User: How does a small helical binder cover a surface where exposed aromatic rings sit among charged groups, given that burying a charge without a partner is costly? The target is the head-to-tail stopper from Bacillota.

Target sequence: MFGNPYAERKALEATYEDTAVISRPQGVKGPDGFTRTQDVPVYTGIICALSAGSDNSRQTDAQQSLEYDRKLFVQPDKEVRPGDTVTVSRFGRFQLPSPSVQTFEAVGEPLLYQTHREVFLKAVSLA

Starting 63-residue minibinder: SSDEDLKRFKELAKRYMNLSYEEKEEFFILRIRMLKVASKNPEFRKKLGELLIEYKKFIEAQQ

Predicted structure:
Amino acid sequence: MFGNPYAERKALEATYEDTAVISRPQGVKGPDGFTRTQDVPVYTGIICALSAGSDNSRQTDAQQSLEYDRKLFVQPDKEVRPGDTVTVSRFGRFQLPSPSVQTFEAVGEPLLYQTHREVFLKAVSLA
Amino acid sequence: SSDEDLKRFKELAKRYMNLSYEEKEEFFILRIRMLKVASKNPEFRKKLGELLIEYKKFIEAQQ
């Protein structure tokens, strides 16, 4: 059972409480011939865990100089890139009376482990 | 200790829908710490794996 990386990834994923949509800016040519930058979803409804970020943040040594607010756990096959928009529904795997949605930008290079990927997030201020 | 980490994981995982912000961060850090120990300790890795699969079933049964 353990010793099977696929089973380990799934077992850890079962503890994740959140869901997310990951979008990437891409040039999209409109019918008028003009290309405009749009955020295009590249992953929808992914199961993830967002750090609480209230706090007492514990940063890895490799990321101490990187300015970020939160971390995200995702499956290792989710290829999140710096600049991606990450929209997290807190407790989105469980129907809660007042689910909250938070938007972040992925920053820095994700850390890849056998069982998961850690993505560093910076909060996005919307005008 | 590693055995206390497994005990604390069980406590937090059973109430995951009612965790405070502090407990959610504790749960996040605890998962990271236990995975690092499991990478170096096969006996702990087995214990952690069995626990994670038990709670996968528990969480899915509540959907």

Reply: It has to match shape and charge together. Every structure and every effect on binding here comes from a computer model's assessment of the interface, with nothing measured.

User: The first design puts F28A and I32E into the binder's second helix. F28 lies against target L50, S51, K71 and F73, and I32 against F73. What happens?

Reply: Predicted affinity is much higher, and this becomes the running best. The binder shifts, A28 meets target A52, and E32 forms a salt bridge with target K71 while still touching F73. Less bulk may let the helix settle as the charges pair, but neither mutation can take the credit alone.

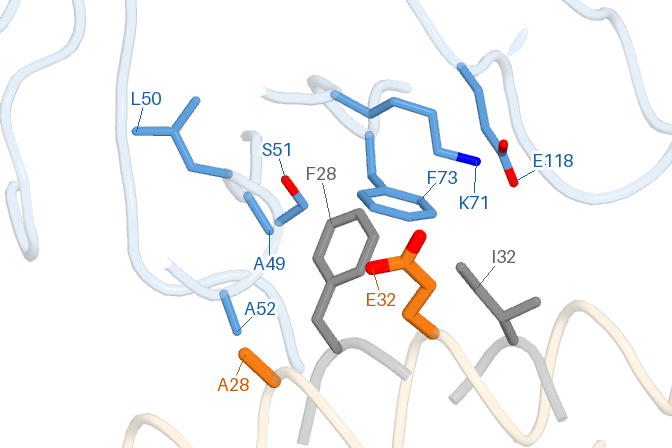
F28A and I32E near target A52, K71 and F73, with old side chains gray, new ones orange and target residues blue. Dashes in these pictures mark polar contacts in a single prediction; the description keeps to bonds found in a majority of the models.

User: What about R31K? On the same helix, R31 touches target L12 and Y16, hydrogen-bonds to the T15 backbone and pairs with E17.

Reply: Predicted binding is far weaker, and the binder cannot be placed reliably. Lysine keeps the charge, so arginine's flat, branched tip probably matters.

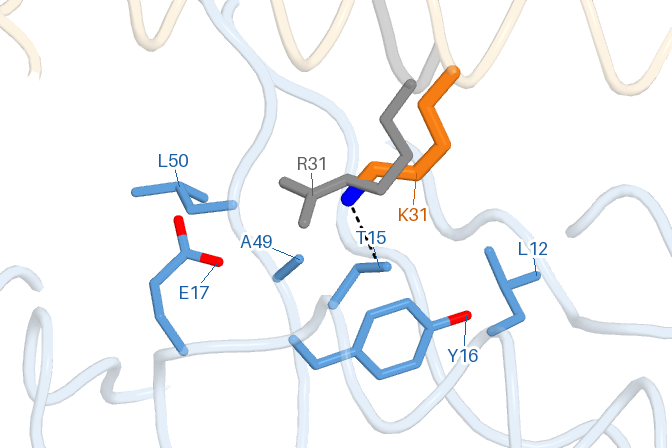
R31K beside target L12, T15, Y16 and E17.

User: And Y16H with E25Q? Binder loop residue Y16 contacts target E17 and F94, while E25 in helix 2 hydrogen-bonds to the backbone of target G53 and S54.

Reply: Predicted affinity is about the same, and neither is kept. H16 touches target T15 and F94, while Q25 only grazes target A52. The lost hydrogen bonds may be worth little, or the mutations may offset each other.

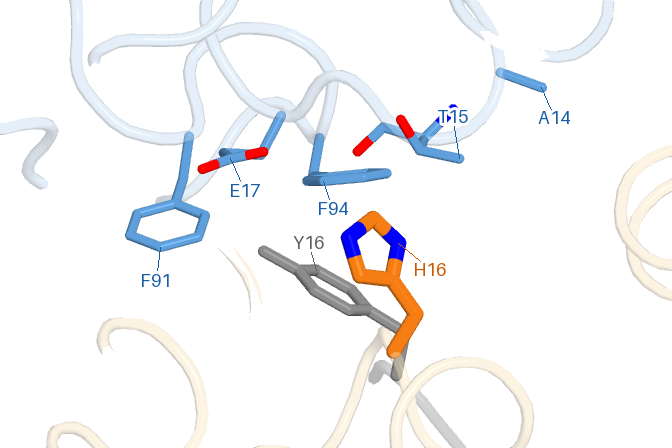
Y16H near target T15, E17 and F94.

User: How do F9P and F27E fare together? F9 in helix 1 brushes target T15, and F27 in helix 2 rests against it.

Reply: This is expected to be a much weaker binder, with no dependable placement. Proline could disrupt the helix, or glutamate could bury a charge; their effects cannot be separated.

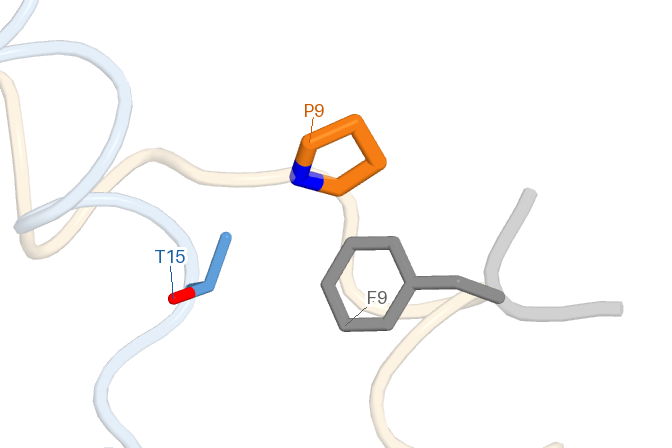
F9P near target T15, with the variant laid onto the earlier design's pose.

User: K24 in helix 2 leans on target F91. What does K24R do?

Reply: Predicted binding is stronger, making this the running best. R24 keeps that contact, and binder Y16 gains a hydrogen bond to the target T15 backbone. Arginine's flat end may suit the aromatic surface better.

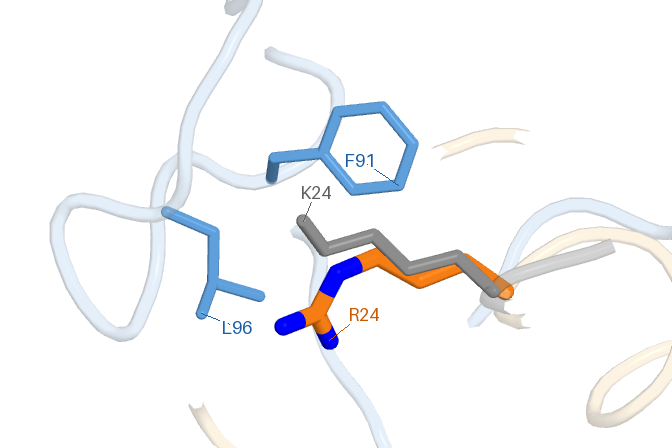
K24R beside target F91 and L96.

User: Further along, I29 touches target A52. What about I29R?

Reply: The mutation is predicted to be harmless, but is not carried forward. R29 still meets target A52 and adds a hydrogen bond to S54, which perhaps only replaces one to water.

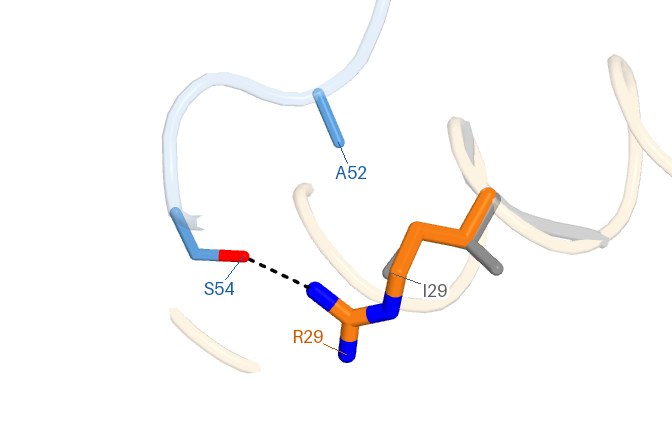
I29R beside target A52 and S54.

User: And R31M? R31 now hydrogen-bonds to both backbone and side chain of target T15, alongside its L12, Y16 and E17 contacts.

Reply: Predicted affinity is far lower, and no trustworthy bound arrangement emerges. Methionine offers a long nonpolar chain but cannot replace the hydrogen bonds or salt bridge, which likely explains the loss.

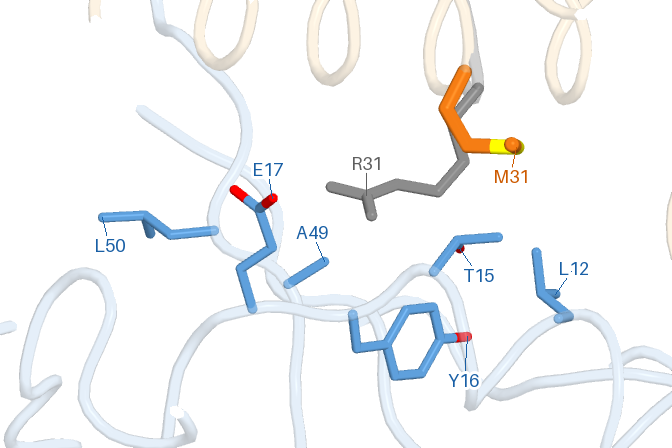
R31M near target L12, T15, Y16 and E17.

User: Y55 in helix 3 has no consistent target contact. What comes of Y55A?

Reply: The design is expected to be a stronger binder and becomes the running best. A55 merely skims target T15, but binder Y21 gains a hydrogen bond to target R90, R24 gains one to the target P97 backbone, and F9 settles against target T15. Removing the ring may help other residues seat themselves.

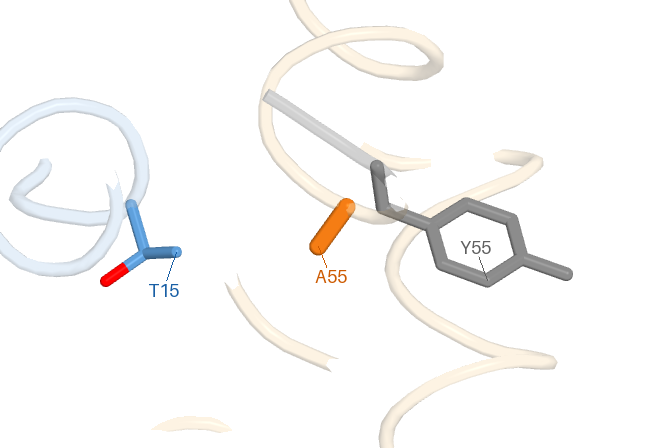
Y55A near target T15.

User: Binder loop residue M17 lies against target F94. How does M17K compare?

Reply: Predicted binding is weaker. K17 has no lasting contact, and the hydrogen bonds to target R90 and P97 disappear. The ring probably favors methionine's nonpolar end over a charged one.

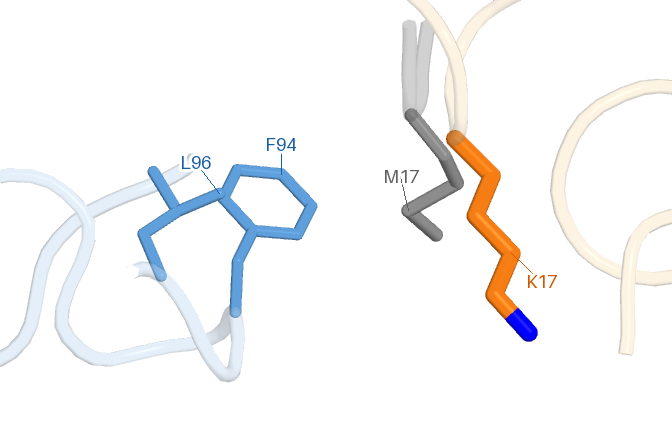
M17K near target F94 and L96.

User: Suppose R31K comes with L35K? R31 has its network around target T15 and E17, and L35, a turn away, nestles against target L12, F73 and H116.

Reply: The pair is predicted to be very harmful. K31 retains the polar links but loses target L12 and Y16, while K35 scarcely reaches leucine's partners. A charge likely suits that mostly nonpolar patch poorly, though R31K alone already brings a large predicted loss.

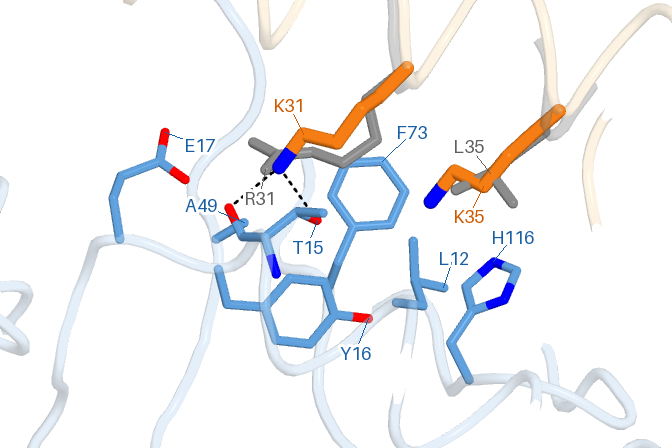
R31K and L35K among target L12, T15, E17, F73 and H116.

User: What about the reversal R24K? R24 touches target F91 and P97 and bonds to the latter's backbone.

Reply: Predicted affinity is lower. K24 keeps only target F91, and binder E32 loses its salt bridge. This agrees with the earlier comparison and suggests that arginine's reach and shape matter.

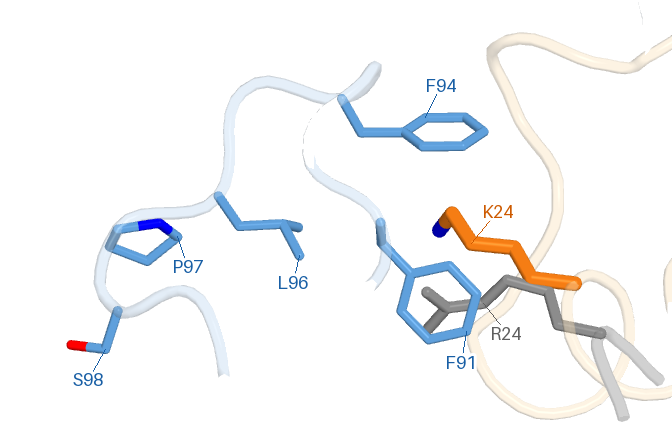
R24K near target F91, F94 and P97.

User: And E32Y with E50W? E32 pairs with target K71 and touches F73; binder E50 in helix 3 has no regular target partner.

Reply: Predicted binding is much weaker. Y32 keeps target F73 but trades the salt bridge for a hydrogen bond to K71, and W50 just brushes target M1 and F2. Losing the charge pair is a plausible cause, although the tryptophan may contribute.

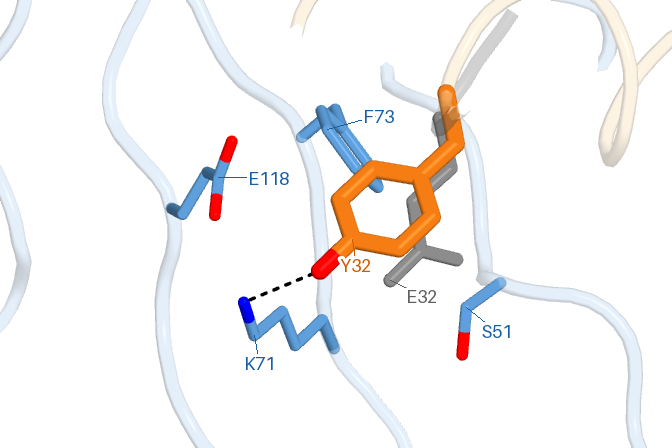
E32Y beside target K71 and F73.

User: K56 in helix 3 lies along target A11 and A14. What does K56L do?

Reply: It is predicted to be harmful. L56 meets target K10 and A11 instead, and binder R24 loses target P97. Branched leucine may fit this helical surface less well than a slender, flexible lysine.

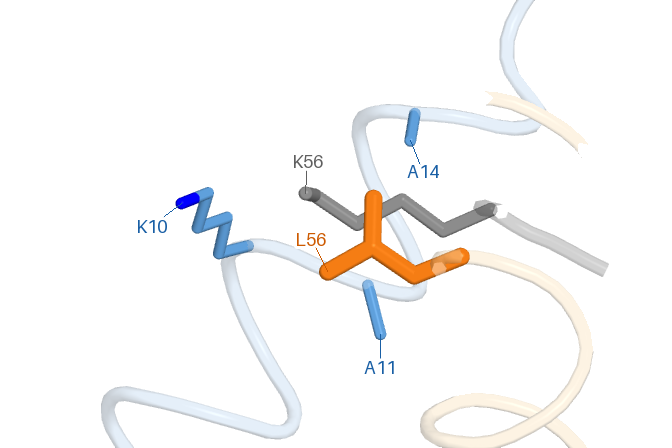
K56L near target K10, A11 and A14.

User: One turn away, L52 contacts target A11 and L12. What about L52W?

Reply: A weaker binder is expected. W52 has the same partners, but binder Y16 and Y21 lose their hydrogen bonds to target T15 and R90. The larger ring may nudge the binder out of position.

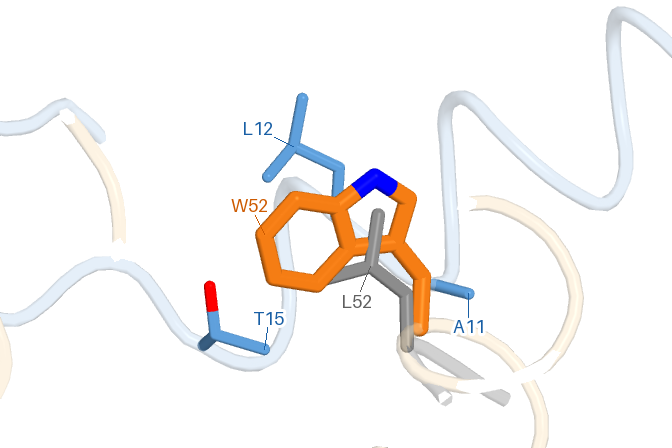
L52W beside target A11, L12 and T15.

User: F9 now rests on target T15. How does F9N fare?

Reply: Predicted affinity is much lower. N9 only grazes target R93, binder Y16 loses target T15, and binder Y16 and M17 pick up target F91. That suggests an unfavorable rearrangement around the loop.

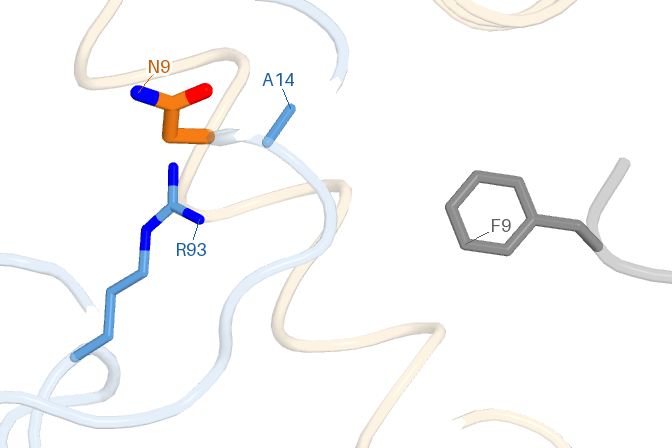
F9N near target A14 and R93, with the old binder laid onto the new pose.

User: F27 also touches target T15. And F27I?

Reply: Predicted binding is essentially unchanged, so the running best stands. I27 lightly touches target E17, and binder R31 gains target A49. A smaller hydrophobic residue seems sufficient.

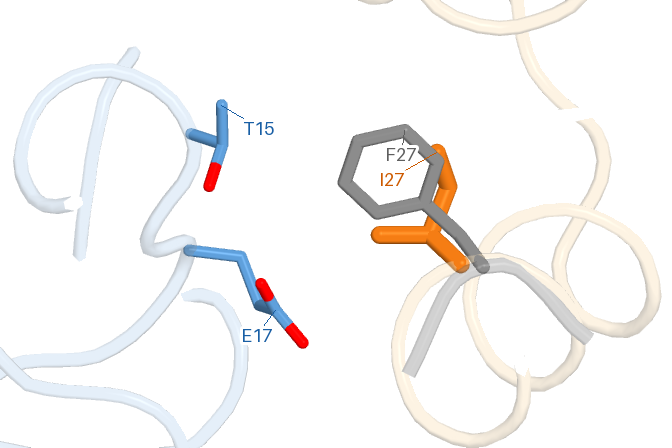
F27I near target T15 and E17.

User: What if F9, against target T15, is changed by F9S?

Reply: Predicted affinity holds about level, and the mutation is not kept. S9 makes no persistent contact, so the ring appears dispensable. The contacts do not explain why serine is tolerated and asparagine is not.

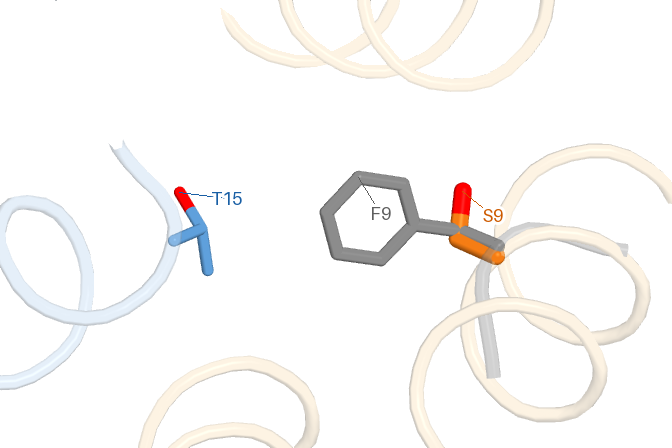
F9S near target T15.

User: And F9R with L52F, where F9 meets target T15 and L52 meets target A11 and L12?

Reply: Together they give weaker predicted binding. The binder shifts, R9 hardly reaches target T15, and F52 exchanges target L12 for T15. Crowding at position 52 would fit the tryptophan result, but R9 may share the blame.

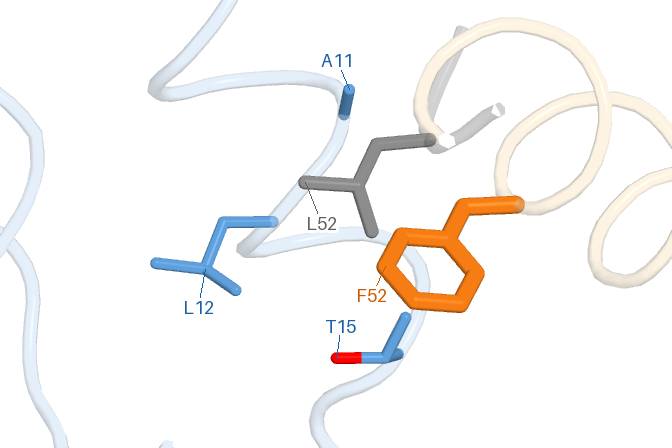
L52F beside target A11, L12 and T15.

User: Which design comes out best overall?

Reply: The one carrying F28A, I32E, K24R and Y55A. Its interface is confidently modelled, and its predicted affinity is far higher than the starting design's.

Its sequence: SSDEDLKRFKELAKRYMNLSYEEREEFAILRERMLKVASKNPEFRKKLGELLIEAKKFIEAQQ

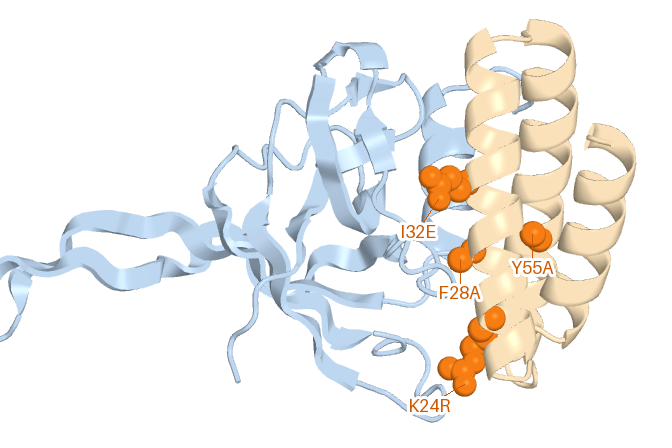
The whole complex, with the target pale blue, the binder pale orange and side chains that differ from the start as orange spheres.

User: So what does this target want from a binder?

Reply: The predictions favor an interface built on helix 2, above all arginine at 31 to engage target T15 and E17. They also favor arginine at 24 against target F91 and P97, and methionine at 17 on target F94. Alanine at 28, glutamate at 32 facing target K71, and leucine at 35 are supported only by paired mutations. In helix 3, the preference is for leucine at 52, a small residue at 55 and lysine at 56.

Binder positions 27 and 29 tolerate some change, while 9 is erratic. The predictions argue against replacing R31, even with lysine, adding bulk at 52, or putting lysine at 17 and probably 35, where the target presents nonpolar surface.